The target is a DUF35 domain-containing protein from Actinomycetaceae.

Target sequence: MATPVWVTGDIIAITYPGAPGGNGAHTPEVRIAVETTAGLLTLIFQGRRTIDCVRVGDRIRARIVPLRRRGVLVAYNPEYIVL

Starting minibinder: MTQAEKVHRAAERILELGRDPGIDSSFVIEHAKAVANELEDVLAGRADIPDPMLEASIRSAVRRLRRLARELEAQ

Predicted complex (target, then binder):
């Protein structure tokens, strides 16, 4: 029943995965914090340790199915455009 | 705006979010550390910070981000 929507915001943080060999979970994630007019949004990109051409301070447009967790919107592996 | 200024602005936004009890503390801890690390990289490169007042502000922001993360972790 969820319909994807495009949201636009400013990237305020990018968190890269830690060193390999943690508690056995080896799927790396890059997490991007985006401040939007609809609130805070976390973009989570699974299966990568880096993300090209994305920096703090860039504007980003992402296609998400809104899912709110603990006061933050969360989207996994969204389509996106850096503006 | 320079990259240094952009990351510094982002730091101030994270610090503001750290005052909001409705925001998940794990979110704030994670990103405060990430932005502090990025600011330390900016300070190490120094070529992009000709303004000593901006440099001082960046050093202050690093301390405040690290303190925020420690305080939230202690909860």
């Amino acid at each position: 029943m969820a319909t994807p929507v495009w949201v636009t915001g400013d990237i305020i943080a990018i968190t890269y995965p830690g060193a390999p060999g943690g508690n056995g979970a080896h799927t790396p994630e890059v997490r991007i914090a985006v401040e939007t007019t609809a609130g805070l949004l976390t973009l989570i990109f699974q299966g990568r340790r880096t993300i090209d051409c994305v920096r703090v301070g860039d504007r980003i447009r992402a296609r998400i199915v809104p899912l709110r967790r603990r006061g933050v919107l969360v989207a996994y592996n969204p389509e996106y455009i850096v503006l | 705006m320079t990259q240094a200024e952009k990351v510094h602005r982002a730091a101030e936004r994270i610090l503001e979010l750290g005052r909001d009890p409705g925001i998940d503390s794990s979110f704030v801890i994670e990103h405060a550390k990430a932005v502090a690390n990025e600011l330390e990289d900016v300070l190490a490169g120094r070529a992009d910070i000709p303004d000593p007042m901006l440099e001082a502000s960046i050093r202050s922001a690093v301390r405040r981000l690290r303190r925020l993360a420690r305080e939230l972790e202690a909860q």

All structures and binding effects here are computed rather than measured, so they may be mistaken.

The first step gives the binder tyrosine in place of Phe27, proline in place of Glu30, isoleucine in place of Val35 and aspartate in place of Ala61. Phe27 rests on target Ala33, Leu40 and Val72, Glu30 meets target Thr15 and Arg31, Val35 touches target Ala13, and Ala61 has no lasting contact. The combination is predicted to improve binding and becomes the baseline. Tyr27 lies over target Thr42, Val72 and Val74, Pro30 keeps target Thr15 but gives up the salt bridge to Arg31, and Ile35 adds target Val56. Asp61 stays out of the interface. Fuller coverage of the target's valines may help, though no single mutation can take the credit.

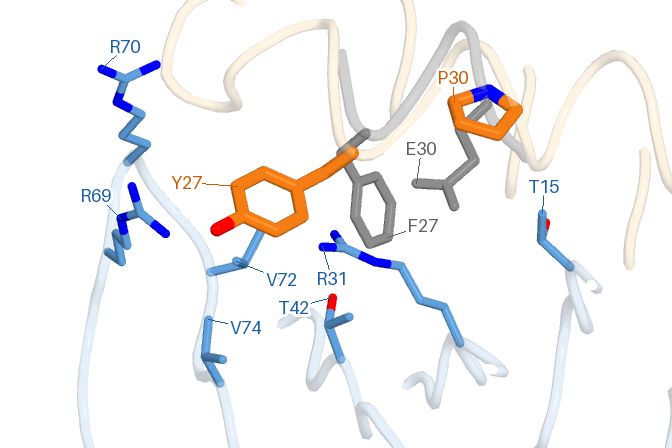
Tyr27 and Pro30 (orange) replace Phe27 and Glu30 (gray) near target Thr15, Thr42, Val72 and Val74 (blue). Here and below, any dashes link polar atoms that lie close in one sampled model; some don't hold up in repeat predictions, and the text doesn't count them.

Next comes valine in place of Leu17, a first-helix residue that leans on target Leu40. Predicted binding is essentially unchanged, and the baseline keeps leucine. Val17 only grazes Leu40, while binder Ile14 picks up target Ala13, so a shorter hydrophobic side chain seems tolerable here.

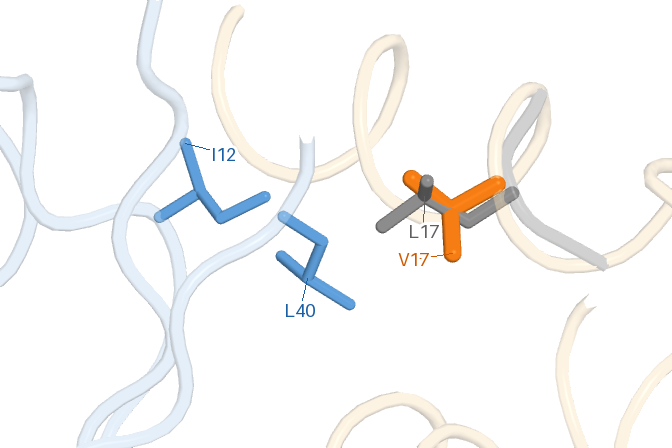
Valine replaces binder Leu17 near target Ile12 and Leu40.

Phenylalanine in place of Arg13 changes a side chain lying against target Ile12 and Glu35. The variant ranks far worse. No reliable bound structure emerges, but a reasonable inference is that the carboxylate of Glu35 favors a positive neighbor, which an aromatic ring cannot supply.

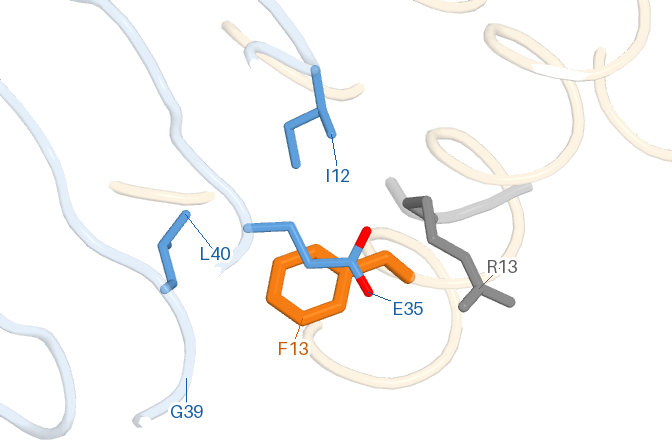
Phenylalanine replaces binder Arg13 near target Ile12 and Glu35.

The next step puts alanine in place of both Val7 and Ile14, lysine in place of Asp24 and phenylalanine in place of Tyr27. Val7 brushes target Val56, Ile14 touches target Ile12, Asp24 holds target Arg70 through a salt bridge and a backbone hydrogen bond, and Tyr27 covers target Thr42, Val72 and Val74. The result is a large predicted loss, with the binder's placement uncertain. Trimming two hydrophobic side chains and setting a positive charge beside Arg70 could both contribute.

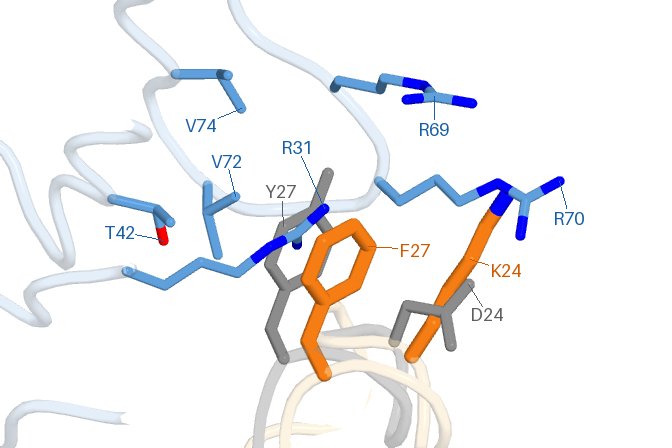
Phe27 and Lys24, overlaid on the earlier pose, replace Tyr27 and Asp24 near target Arg70 and Val72.

With leucine in place of Pro30, which sits against target Thr15, predicted binding is greatly reduced. Leu30 reaches both Thr15 and target Arg31, but binder His31 loses its packing and hydrogen bond with Thr15 and bonds to target Thr42 instead. Binder Ile23 also leaves target Val72. The added contact may come at the price of disturbing its neighbors.

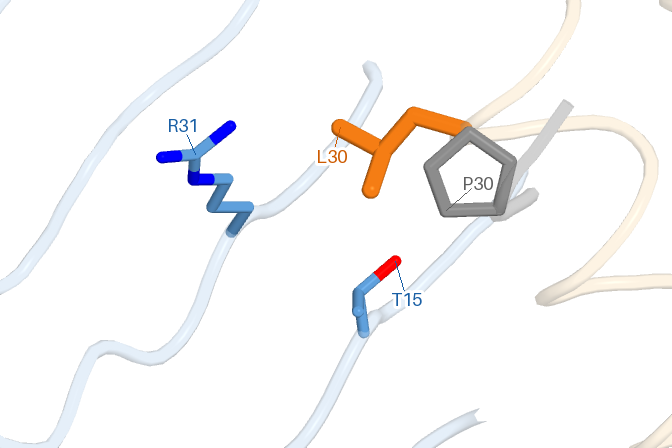
Leucine replaces binder Pro30 beside target Thr15 and Arg31.

Then the binder gets lysine in place of Ile14, whose side chain rests on target Ile12. This is predicted to impair binding severely, and the complex cannot be modelled with confidence. A likely cause is the cost of pulling a charged amine out of water into a hydrophobic spot.

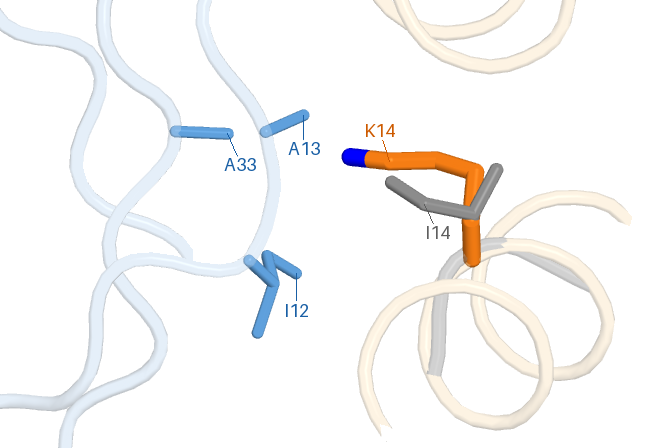
Lysine replaces binder Ile14, overlaid on the earlier pose, near target Ile12, Ala13 and Ala33.

Leucine in place of Ala34 enlarges a second-helix residue that just skims target Ile14 and Thr15. The design is predicted to bind much worse. There is no dependable pose to inspect, but the helix probably runs too close to this target strand to accommodate leucine comfortably.

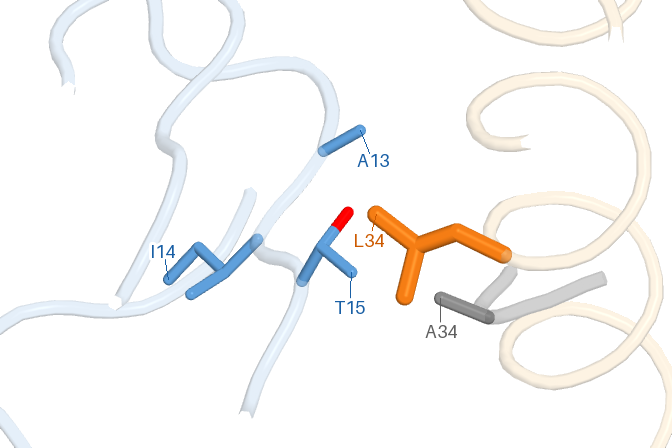
Leucine replaces binder Ala34 beside target Ala13, Ile14 and Thr15.

Now take tryptophan in place of His31. The histidine contacts target Ala13, Thr15, Arg31 and Ala33, with a hydrogen bond to Thr15. Predicted binding is improved, and this becomes the baseline. Trp31 spans target Ala13, Ala33 and Leu40. Alanines on a sheet leave a shallow nonpolar hollow, and filling it with a broad indole plausibly outweighs the lost hydrogen bond. The surroundings adjust too: binder Ile23 moves from target Val72 to Leu40, binder Ser26 hydrogen-bonds to target Arg70, and binder Tyr27 bonds to the backbone of target Arg69. Packing on target Ile12 loosens.

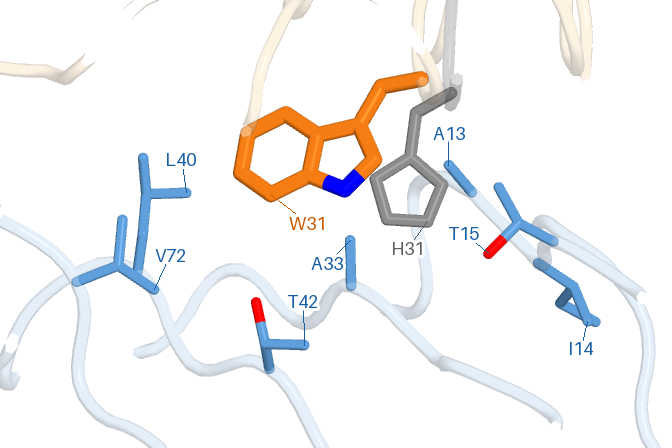
Tryptophan replaces binder His31 among target Ala13, Thr15, Ala33 and Leu40.

On that baseline, one step combines glutamine in place of both Tyr27 and Ala34, tryptophan in place of Ile35 and tyrosine in place of Glu38. Tyr27 now engages target Arg69, Arg70 and Val72, Ala34 skims target Ile14 and Thr15, Ile35 covers target Ala13 and Val56, and Glu38 grazes that same valine. It ranks far worse and yields no trustworthy pose. Three larger side chains on one helix face may crowd the interface, and losing the ring at 27 could add to that.

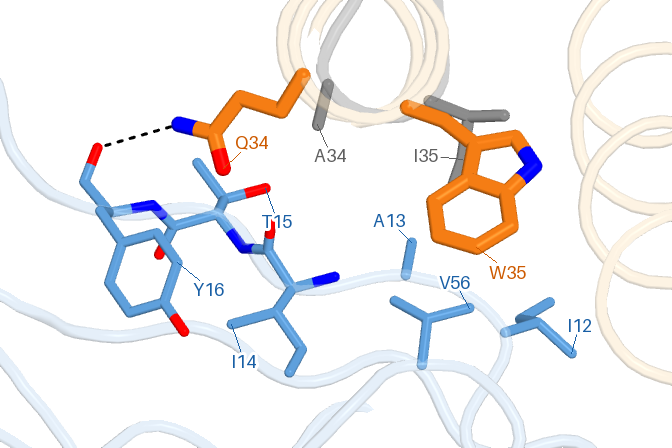
Trp35 and Gln34 replace binder Ile35 and Ala34 near target Ala13, Ile14 and Val56.

Leucine in place of binder Ile14 moves a branch point in a residue that now only brushes target Ile12 and Ala13. The mutation is a predicted loss. Leu14 has no persistent target contact, but so small a change explains little. Isoleucine's shape may also matter for packing within the binder.

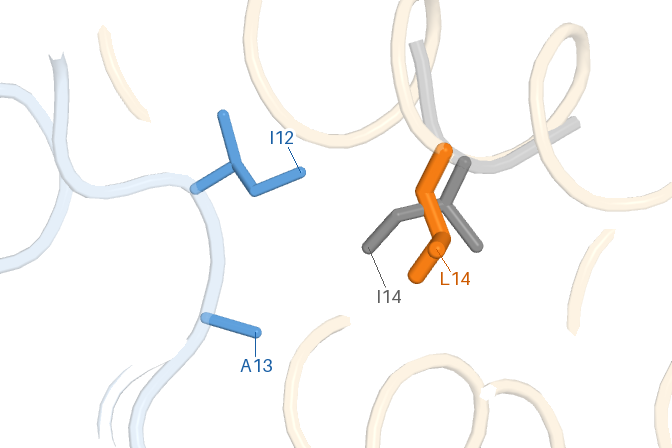
Leucine replaces binder Ile14 near target Ile12 and Ala13.

Glutamate in place of Ile35 alters the binder's contact with target Ala13 and Val56. Predicted binding is reduced. Glu35 makes only glancing contact with those two and target Ile12, presumably because this nonpolar patch offers a carboxylate nothing to pair with.

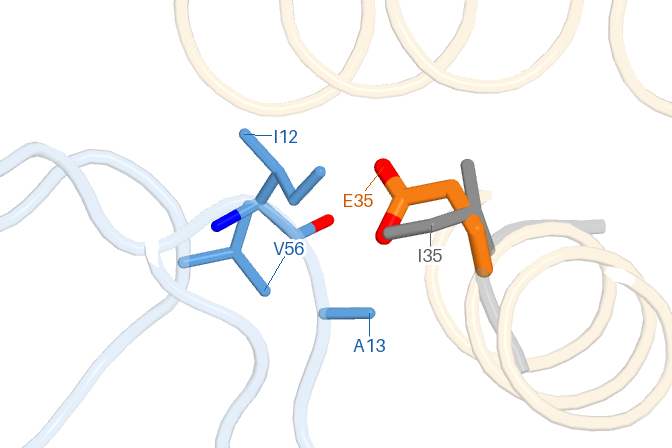
Glutamate replaces binder Ile35 near target Ile12, Ala13 and Val56.

A turn further along, tyrosine goes in place of Glu38, which lightly touches target Val56. This variant ranks worse. Tyr38 finds no stable partner on the target, and the contacts do not otherwise explain the loss.

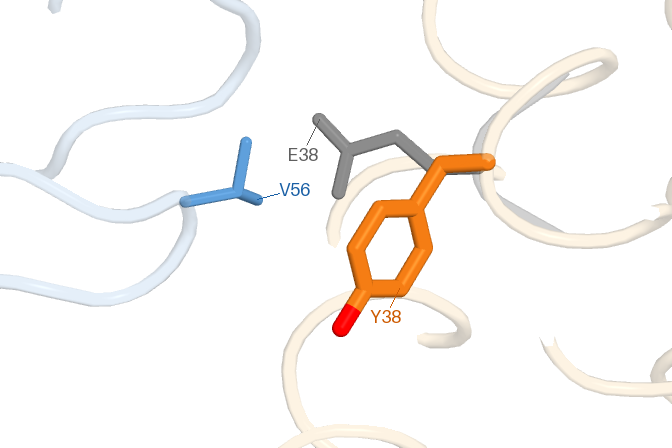
Tyrosine replaces binder Glu38 near target Val56.

Phenylalanine in place of Ala34 revisits the light contact with target Ile14 and Thr15. The predicted loss is large. The ring does pack against target Ala13, Ile14 and Val56, and binder Ile23 gains target Gly71, but binder Ser26 loses its hydrogen bond to target Arg70. As with leucine, bulk here probably interferes with how the helix sits, even when the side chain finds contacts of its own.

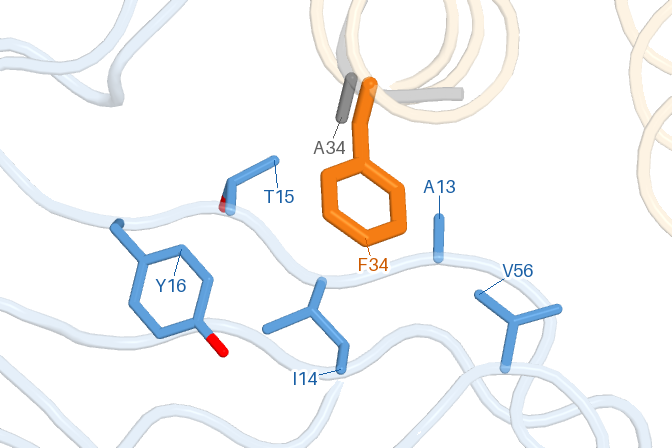
Phenylalanine replaces binder Ala34 near target Ala13, Ile14 and Val56.

Another step uses alanine in place of Val7, asparagine in place of Asp24, tryptophan in place of Tyr27 and valine in place of Ala34. On the target, the old residues meet, respectively, Val56, Arg70, the stretch from Arg69 to Val72, and the edge of Ile14 and Thr15. The design is predicted to bind far worse, and its position on the target is unresolved. Neutral asparagine cannot keep the salt bridge and valine adds bulk at 34, but their effects cannot be separated from the rest.

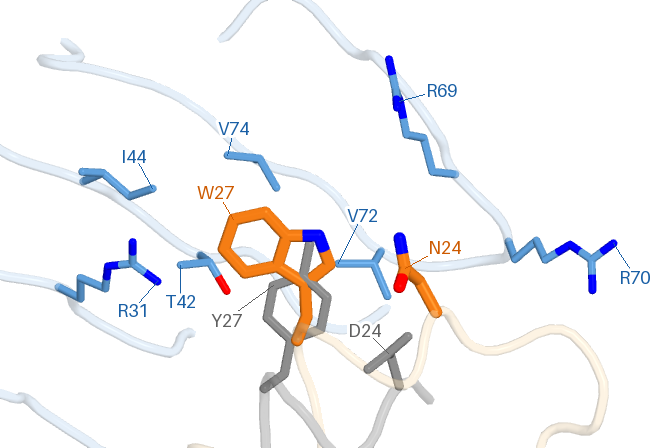
Trp27 and Asn24 replace binder Tyr27 and Asp24 near target Arg69, Arg70 and Val72.

Next are tyrosine in place of Val7, methionine in place of Ile23, tryptophan in place of Tyr27 and valine in place of Trp31. Val7 touches target Val56, Ile23 touches target Leu40, Tyr27 engages target Arg69, Arg70 and Val72, and Trp31 covers target Ala13, Ala33 and Leu40. Predicted binding is sharply reduced, with no convincing complex. Valine is probably too small for the hollow the indole fills, although any of the mutations could contribute.

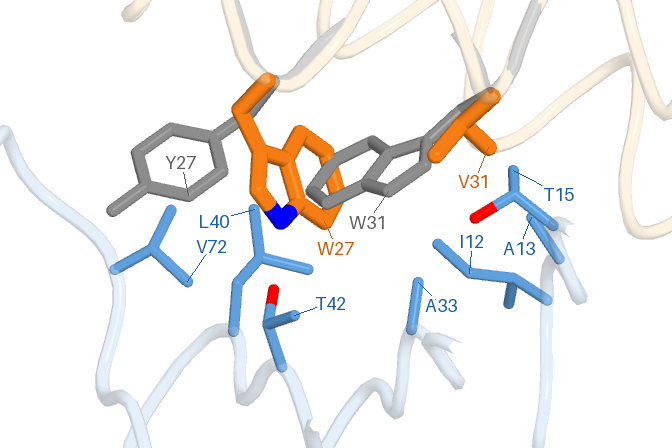
Trp27 and Val31, overlaid on the earlier pose, replace Tyr27 and Trp31 near target Ala33, Leu40 and Val72.

The following step has leucine in place of Gln3, valine in place of Ile14, glutamate in place of Tyr27 and tyrosine in place of Trp31. Gln3 lies against target Arg55 and hydrogen-bonds to the backbone of target Val56, while Ile14 brushes target Ile12 and Ala13. Tyr27 meets the target's Arg69 loop, and Trp31 its alanine hollow. Together they are predicted to impair binding. Leu3 loses hold of the target, and binder Val7 and Ile23 lose their packing. Val14 touches target Ile12, Glu27 pairs with target Arg31, and both Glu27 and Tyr31 hydrogen-bond to target Thr42. The new polar contacts apparently fail to repay what is lost around target Val56 and Leu40.

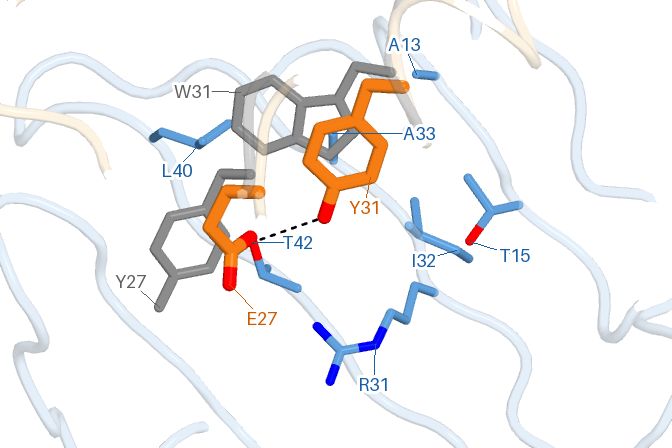
Tyr31 and Glu27 replace binder Trp31 and Tyr27 near target Thr15, Arg31, Ala33 and Thr42.

Then come glutamate in place of Asp24, aspartate in place of Tyr27, leucine in place of Ile35 and alanine in place of Glu38. Asp24 and Tyr27 hold the target loop around Arg70, Ile35 covers target Ala13 and Val56, and Glu38 grazes the latter. The set ranks worse. Glu24 preserves the salt bridge to target Arg70 and Asp27 adds one to target Arg69, but the ring's packing is gone. Leu35 retains only target Val56, and Ala38 has no steady partner. Exposed salt bridges compete with water, so the new one may be worth less than the lost packing.

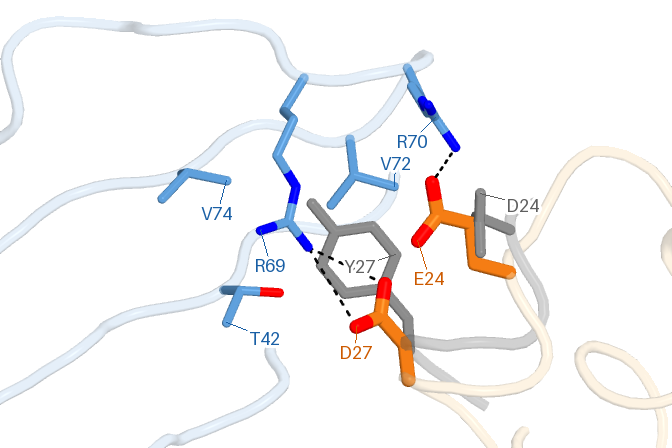
Asp27 and Glu24 replace binder Tyr27 and Asp24 near target Arg69, Arg70 and Val72.

Glutamate in place of Arg13 reverses the charge of the residue paired with target Glu35. It is predicted to bind much worse. Glu13 contacts target Gly39 and Leu40, hydrogen-bonding to the latter's backbone, but sits close to the negative Glu35. Binder Val7 and Ile23 also lose their packing. Along with the phenylalanine result, this suggests that positive charge matters here.

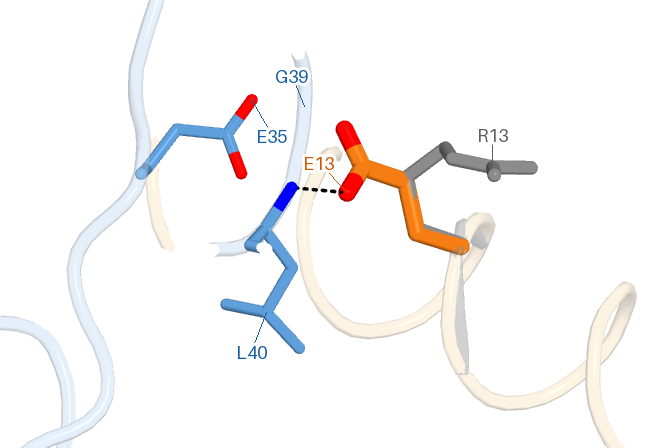
Glutamate replaces Arg13 near target Glu35, Gly39 and Leu40, with the old binder overlaid on the new pose.

Arginine in place of Tyr27 swaps out the residue that rests on target Arg70 and Val72 and bonds to the backbone of target Arg69. The outcome is a predicted loss. Arg27 keeps the backbone bond and the Val72 contact, yet target Arg70 loses its packing with binder Asp24 and its hydrogen bond with binder Ser26. An extra positive charge may unsettle this arginine-rich loop.

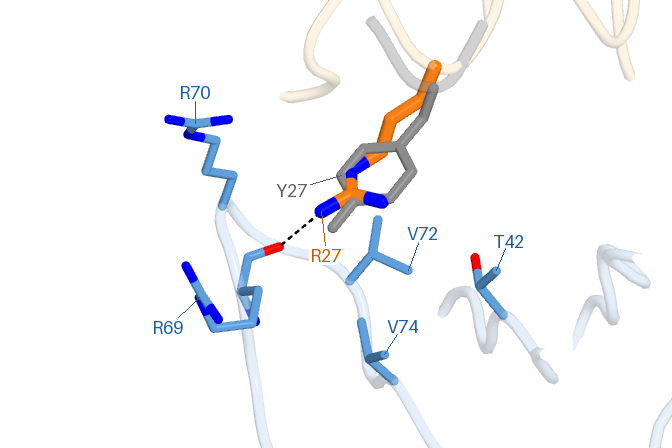
Arginine replaces binder Tyr27 near target Arg69, Arg70 and Val72.

The best design overall carries Tyr27, Pro30, Ile35 and Asp61 from the first step, plus Trp31. It ranks far better than the starting binder, and its interface is predicted with confidence.

Final sequence: MTQAEKVHRAAERILELGRDPGIDSSYVIPWAKAIANELEDVLAGRADIPDPMLEASIRSDVRRLRRLARELEAQ

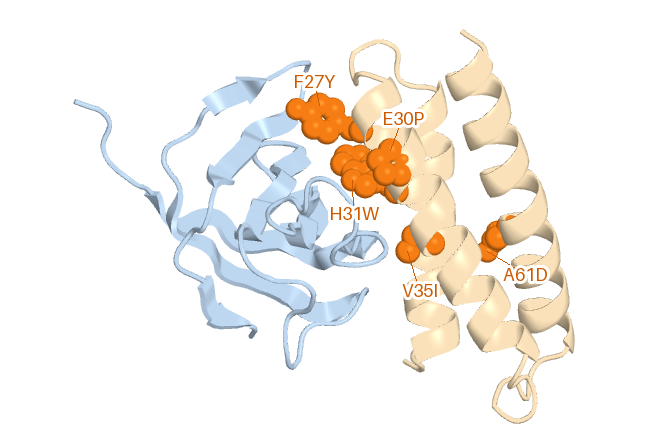
The final complex shows the target in pale blue, the binder in pale orange and the changed side chains as orange spheres.

Against this target, the predictions favor hydrophobic coverage of the exposed strands, flanked by matching charges. Binder position 31 does best with tryptophan over target Ala13, Ala33 and Leu40, the only predicted gain traced to a single mutation. Position 35 suits a nonpolar residue such as isoleucine against target Ala13 and Val56. At 27, tyrosine combines ring packing with a hydrogen bond to the target backbone. Arginine is strongly favored at 13, opposite target Glu35. An acid at 24 facing target Arg70, Gln3 and Val7 by target Val56, and Ile23 on target Leu40 also look worth keeping, though they are only changed in combinations.

The predictions also favor keeping alanine at binder position 34, proline at 30, isoleucine at 14 and glutamate over tyrosine at 38, while 17 accepts leucine or valine. They argue against bulk at 34, charges at the hydrophobic positions 14 and 35, like charges beside target Glu35 or Arg70, and trading aromatic packing for extra surface salt bridges.